An arginine on a short helix stands out at the binding site of this target, the HTH merR-type domain-containing protein from Lacticaseibacillus nasuensis. It offers both a positive charge and a long aliphatic stem, and shares its helix with a proline, a serine, a threonine, a tyrosine and a glutamine.

Target sequence: MSFYSMQTIATKYDLAPSTLRYYEQIGLLRHVPRQSTHRVYTQAHDDRLAAITCFKQTGMSLDEIKAFFQYEDEGGDLDAVVALLESHEANLEAHIAELKQNQVHIRRKVQFYRDIAAAAAAGKPAPDWANYPLSNFTDEALAHRHSN

Starting design, a 94-residue minibinder: MLEEILELQAKIEEAAIEVQEAIASGNLKDLKKVEKKLYKYVGQLIQLEEEIKNSKELSKKEKKMMLEMIKQLRKIIDPMLDMVEDAIEEAENN

Modelled complex:
Amino acid sequence: MSFYSMQTIATKYDLAPSTLRYYEQIGLLRHVPRQSTHRVYTQAHDDRLAAITCFKQTGMSLDEIKAFFQYEDEGGDLDAVVALLESHEANLEAHIAELKQNQVHIRRKVQFYRDIAAAAAAGKPAPDWANYPLSNFTDEALAHRHSN
Amino acid sequence: MLEEILELQAKIEEAAIEVQEAIASGNLKDLKKVEKKLYKYVGQLIQLEEEIKNSKELSKKEKKMMLEMIKQLRKIIDPMLDMVEDAIEEAENN
């Protein structure tokens, strides 16, 4: 069984050492062993930190993450945990939709500037932005292009 | 949020003096008091970091600046926690 030093696991998750100590204090990391006077972390702690990181990256607050792990560790109100996770999933789906919309805008800009560069290389007039409607750059528009 | 970071910086700087005094005295009660205060500030730093990252009103440049300020405060507070925890363990074993 491998053990991680505080420095190693803090670096792995891009956390300050004080954050790891705080997670232990508030119960997010439990049963952290000591080698001599120093904290060492197990594979179980690594797995927990990976899950905490995933929840944080998808927008869960620290209080929500704590509530989830309190249920996993000690049991409790399953309906409340399901509601928490369902609300989080809905928020994530909304964020994905927003990013997809932004992606369409970026695709349009990429194509427009590629065409400017090609026109300049050919000694031709720059293309007109009016000919680059957003509707041409959606996932549906690109999928249709592949079908045809 | 900048004002909150600057207030926390002042509190952490004041706490550094309290840490030195508590370590010098070796008084377990004083050491535990300052340890609890430092953890309170860590929790506040974590909360503020999340608020900055999720802000829709801050520019990318403002977020980078404020997150760097928080990173520097963590670099100050981490060694203080190490020192206080070592001093507590020594006091409890003697």

All structures and binding effects here are inferred by computation, and none is measured.

The binder's second helix lays Tyr39, Val42 and Ile46 around target Tyr22. Its third helix runs from Arg74 and Asp78, near target Ala16 to Thr19, through Leu81, Asp82 and Glu85 around target Arg21, to Glu89 at target Thr37. Each mutant is made from the running best and compared with it.

D82Y is predicted to bind worse. Binder Asp82 forms a salt bridge with target Arg21, which a neutral tyrosine cannot do. The mutant has no reliably modelled complex, so the lost charge pairing is only a likely cause.

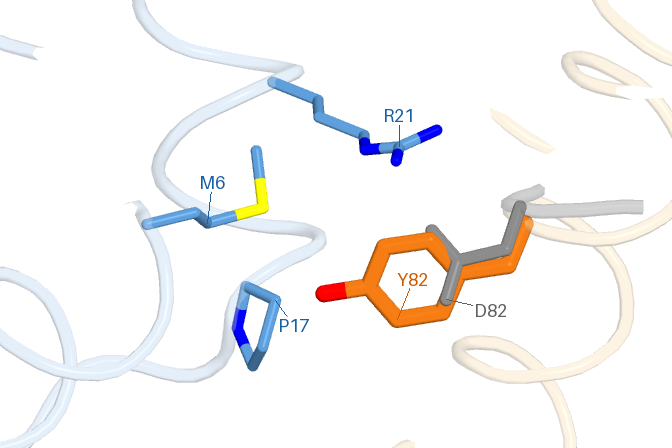
D82Y beside target Met6, Pro17 and Arg21, with the old side chain in gray, the new one in orange and target residues in blue. Dashes in these pictures mark polar contacts in a single prediction; the text counts only contacts that most of the models share.

D78Q ranks far worse. Binder Asp78 rests against target Pro17 and Ser18 and hydrogen-bonds to both the side chain and the backbone of Ser18. With glutamine, the binder's placement becomes uncertain. A short carboxylate suits the exposed backbone NH groups at the start of a helix, and a longer, neutral amide probably fits them poorly.

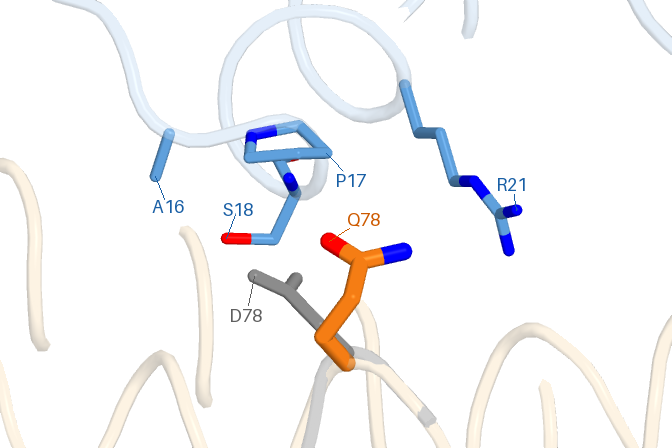
D78Q with target Ala16, Pro17, Ser18 and Arg21.

D78R is computed to be strongly unfavorable too. The aspartate's bonds to target Ser18 give way to no dependable arrangement. Arginine's side chain cannot accept a hydrogen bond from the backbone, and its charge may be unwelcome near target Arg21.

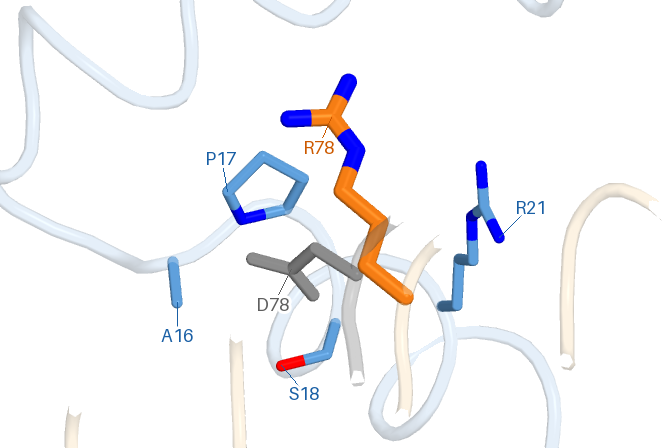
D78R with target Ala16, Pro17, Ser18 and Arg21.

Y39W ranks about the same. Like the binder's tyrosine, tryptophan lies against target Arg21, Tyr22 and Gln25. Elsewhere, binder Val42 and Asp78 lose their packing with target Ser18, and Asp78 loses its backbone hydrogen bond. New salt bridges, from binder Glu50 to target Lys56 and from binder Lys56 to target Glu98, may offset this. The substitution is not kept.

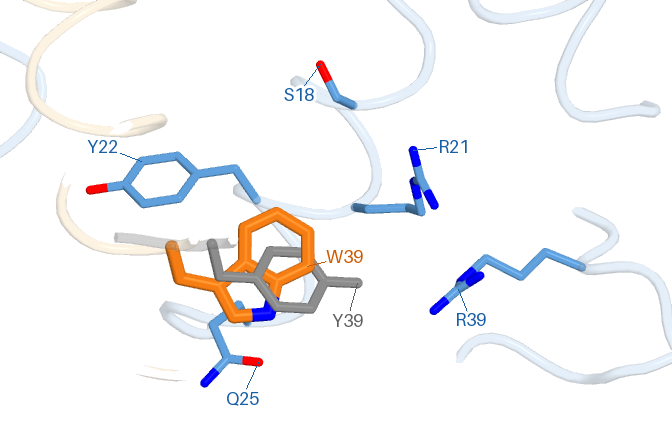
Y39W among target Ser18, Arg21, Tyr22, Gln25 and Arg39.

L48M is predicted to be harmless, with no gain. Neither side chain makes lasting contact with the target from this spot on the binder's second helix. A salt bridge appears between binder Glu50 and target Lys56 without evident benefit, and the leucine stays.

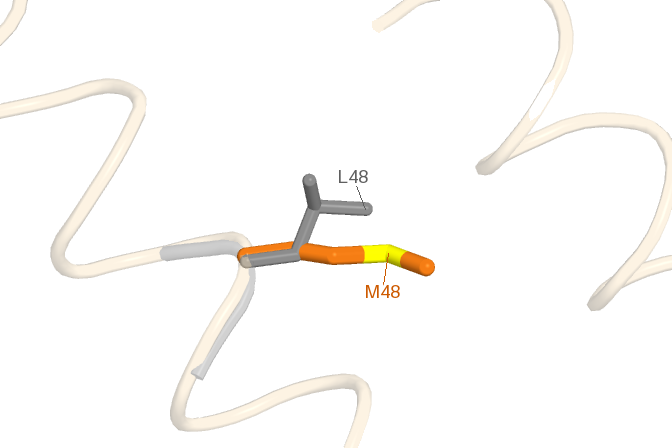
L48M, with no target residue near enough to draw.

Y39F leaves the ranking essentially unchanged. Phenylalanine keeps the tyrosine's contacts with target Arg21, Tyr22 and Gln25, suggesting that the ring does the work and the hydroxyl adds little. The binder retains Tyr39.

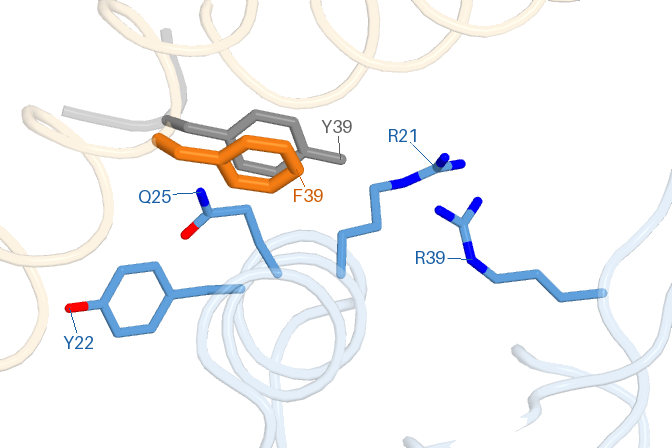
Y39F with target Arg21, Tyr22, Gln25 and Arg39.

E89H is computed to be neutral. Binder Glu89 touches Thr37 in a target loop, whereas histidine finds no stable partner, so this contact seems dispensable. The starting design remains the running best.

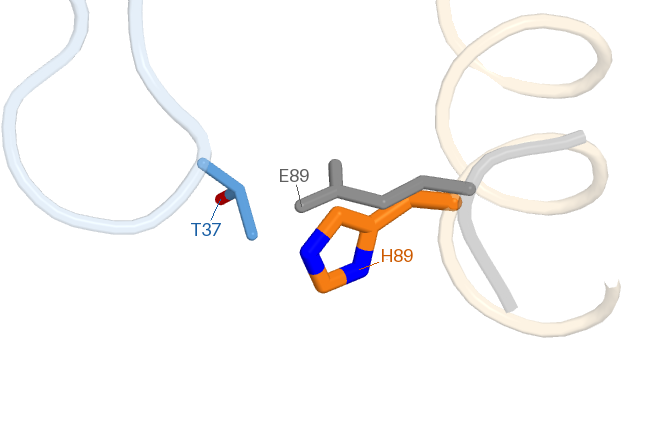
E89H near target Thr37.

L81F is predicted to bind better. Binder Leu81 sits against target Ser18 and Arg21, and phenylalanine keeps both neighbors, perhaps covering the serine and the arginine's stem more fully with its broad ring. Binder Glu50 also gains a hydrogen bond to the backbone of target Leu62, which may contribute. This mutant becomes the running best.

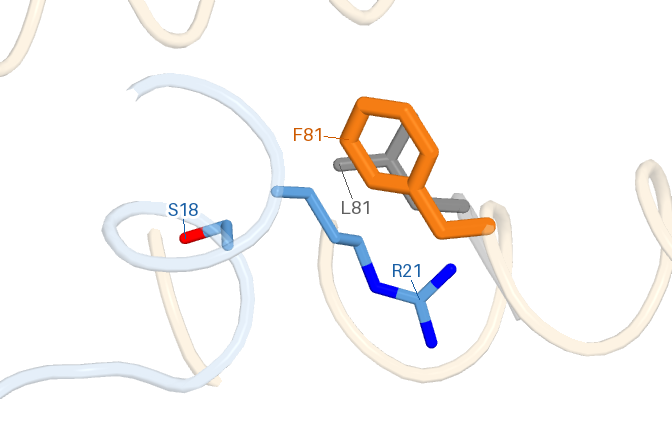
L81F beside target Ser18 and Arg21.

F81Q ranks worse. Glutamine still reaches target Arg21 but gives up the ring's contact with target Ser18. A flexible polar side chain appears to fill this space less well, and the binder keeps Phe81.

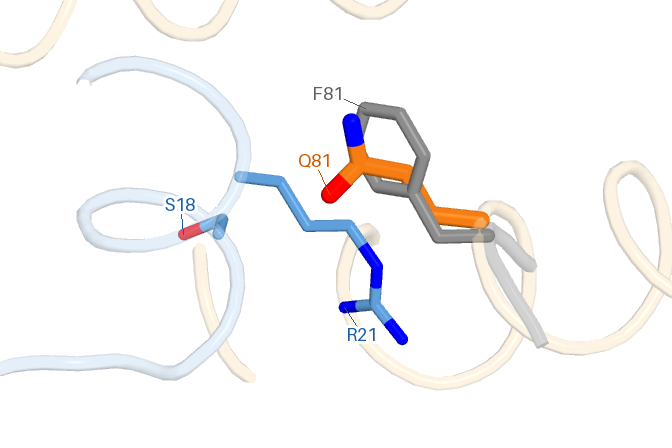
F81Q beside target Ser18 and Arg21.

E89L makes no appreciable difference to predicted binding. Leucine leans on target Thr37 as the glutamate does, which suggests that charge matters little at this edge of the interface. It is not carried forward.

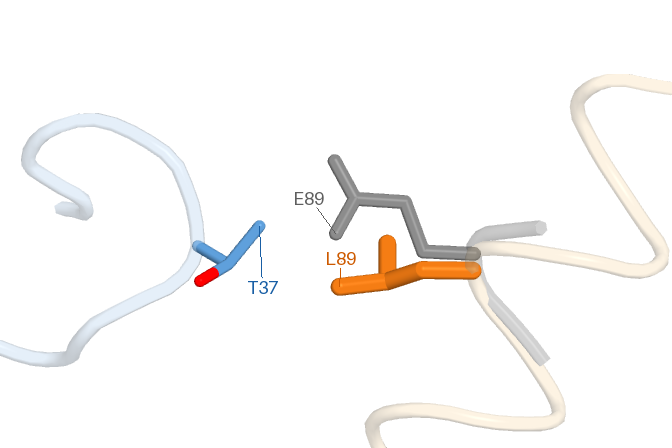
E89L near target Thr37.

V42T is predicted to be helpful. Valine and threonine have similar branched shapes, and both nestle against target Ser18 and Tyr22. A hydroxyl may suit these partly polar neighbors, but no new hydrogen bond appears, so the contacts leave the gain unexplained. The running best is now V42T+L81F.

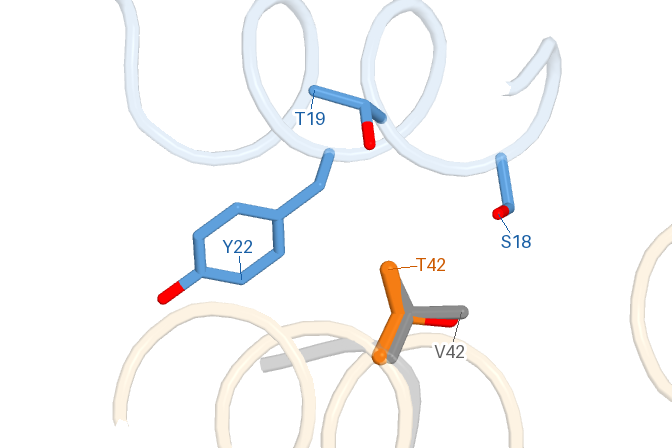
V42T with target Ser18, Thr19 and Tyr22.

E85W is predicted to be very harmful. Binder Glu85 lies along target Arg21 and forms salt bridges with it and with target Arg39. The mutant cannot be placed on the target with confidence, plausibly because a bulky neutral ring replaces the charge that pairs with these arginines.

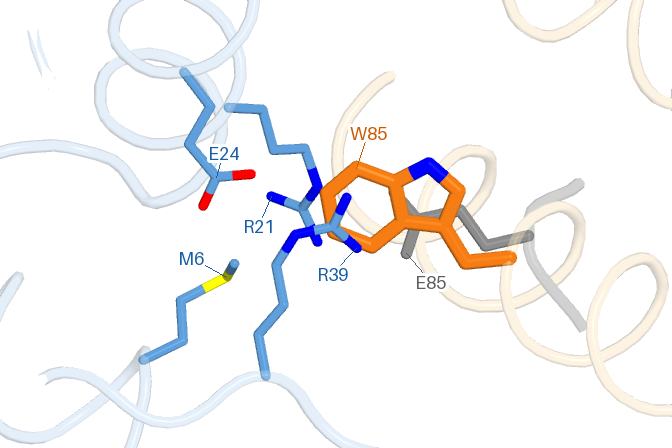
E85W among target Met6, Arg21, Glu24 and Arg39.

Y39W, now on the V42T+L81F background, ranks far worse. Binder Tyr39 covers target Arg21, Tyr22 and Gln25, while the tryptophan mutant yields no trustworthy complex. Since the starting design tolerates this substitution, the revised interface may have less room to adjust to a larger ring. Whether binder Thr42, Phe81 or both are responsible is unresolved.

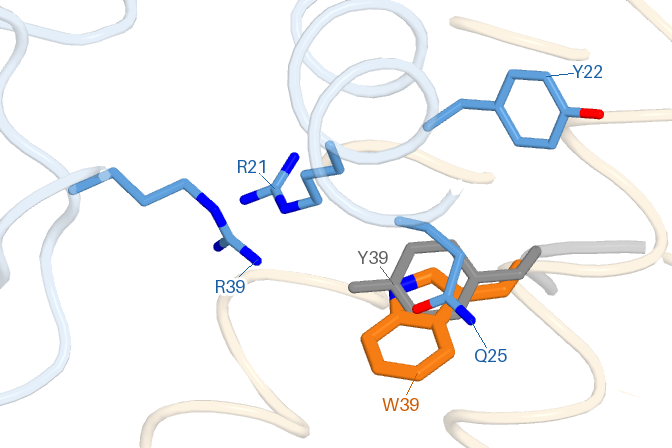
Y39W with target Arg21, Tyr22, Gln25 and Arg39.

D78F is predicted to bind much worse. In the running best, binder Asp78 touches target Pro17 and still bonds to the side chain and backbone of target Ser18. A phenyl ring can form neither bond, which probably explains why no convincing binding mode emerges.

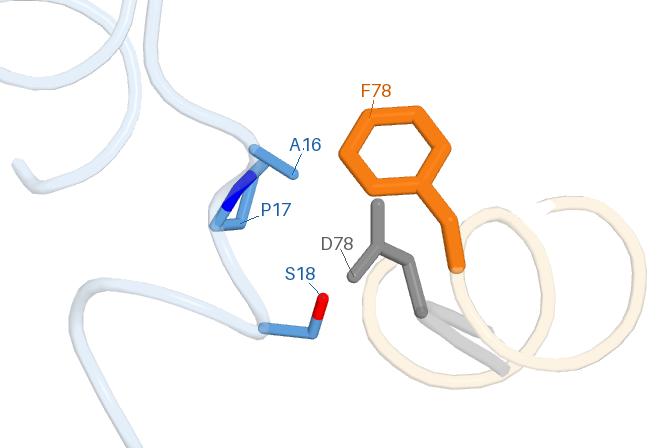
D78F with target Ala16, Pro17 and Ser18.

F81R is computed to be highly unfavorable. Binder Phe81 packs against target Ser18 and Arg21, but with arginine the interface is too uncertain to describe. Losing the ring while setting a positive charge beside Arg21 is a reasonable explanation, and would fit the milder penalty for neutral glutamine.

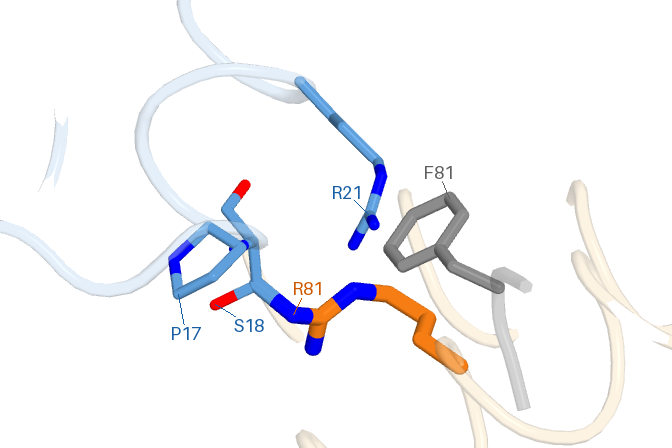
F81R with target Pro17, Ser18 and Arg21.

R74Q ranks better. Binder Arg74 contacts target Ala16 and hydrogen-bonds to target Thr19. Glutamine preserves both interactions and adds a hydrogen bond to target Ser18. Its shorter amide, able to donate and accept, seems well matched to these neighboring hydroxyls. The running best becomes V42T+R74Q+L81F.

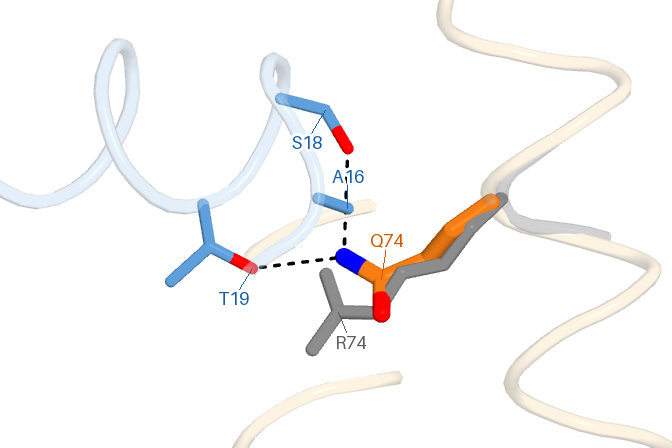
R74Q with target Ala16, Ser18 and Thr19.

T42M is predicted to be harmful. Methionine keeps the threonine's contacts with target Ser18 and Tyr22 and extends to target Thr19. However, binder Ile46 loses touch with Thr19, and binder Gln74 loses its hydrogen bonds to Ser18 and Thr19. The longer side chain apparently gains its contact by displacing its neighbors, and the threonine stays.

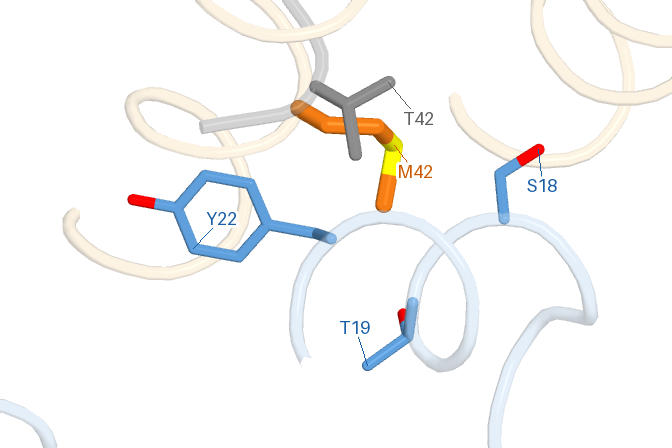
T42M with target Ser18, Thr19 and Tyr22.

E50Y ranks about level with the running best. Binder Glu50 has no persistent target contact at this stage, whereas tyrosine hydrogen-bonds to the backbone of target Gly59 and rests on target Met60 and Ser61. The contacts do not explain why this brings no benefit, and the substitution is not kept.

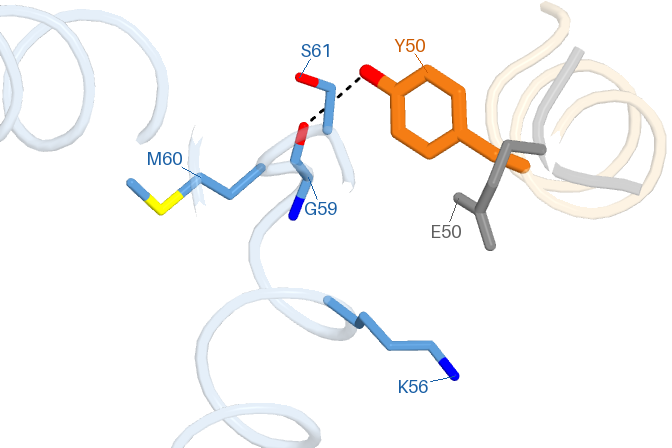
E50Y with target Lys56, Gly59, Met60 and Ser61.

The best design overall is V42T+R74Q+L81F, which ranks far better than the start and has a confidently predicted interface.

Final sequence: MLEEILELQAKIEEAAIEVQEAIASGNLKDLKKVEKKLYKYTGQLIQLEEEIKNSKELSKKEKKMMLEMIKQLQKIIDPMFDMVEDAIEEAENN

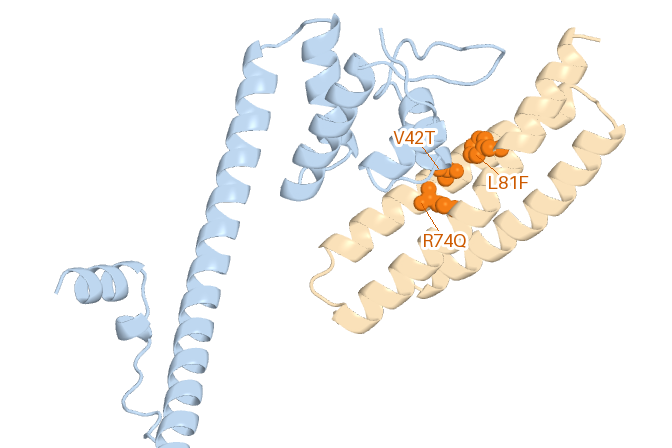
The whole final complex, with the target in pale blue, the binder in pale orange and the V42T, R74Q and L81F side chains as orange spheres.

The predictions favor a binder that meets the start of the target helix with well-fitted hydrogen bonds: aspartate at binder position 78 for the backbone and hydroxyl of target Ser18, and glutamine at 74 for target Ser18 and Thr19. Around target Arg21 they favor both charge and packing, with binder Asp82 and Glu85 forming salt bridges, the latter also to target Arg39, and binder Phe81 supplying a nonpolar ring. Along target Tyr22, the preferred binder surface has a small threonine at 42 and a single aromatic ring at 39, accompanied by Ile46, for which no alternative is tested.

The changes to avoid, by these predictions, are trading the acids at binder positions 82 and 85 for aromatics, putting longer neutral or positive side chains at 78, making 81 polar or positive, and lengthening 42 to methionine. Tryptophan at 39 is unfavorable once Thr42 and Phe81 are present, so tolerance in one background need not carry to another. The substitutions tried at binder positions 48, 50 and 89 do little for predicted binding, even when they add contacts, which points to the fit around target Ser18 and Arg21 as the priority.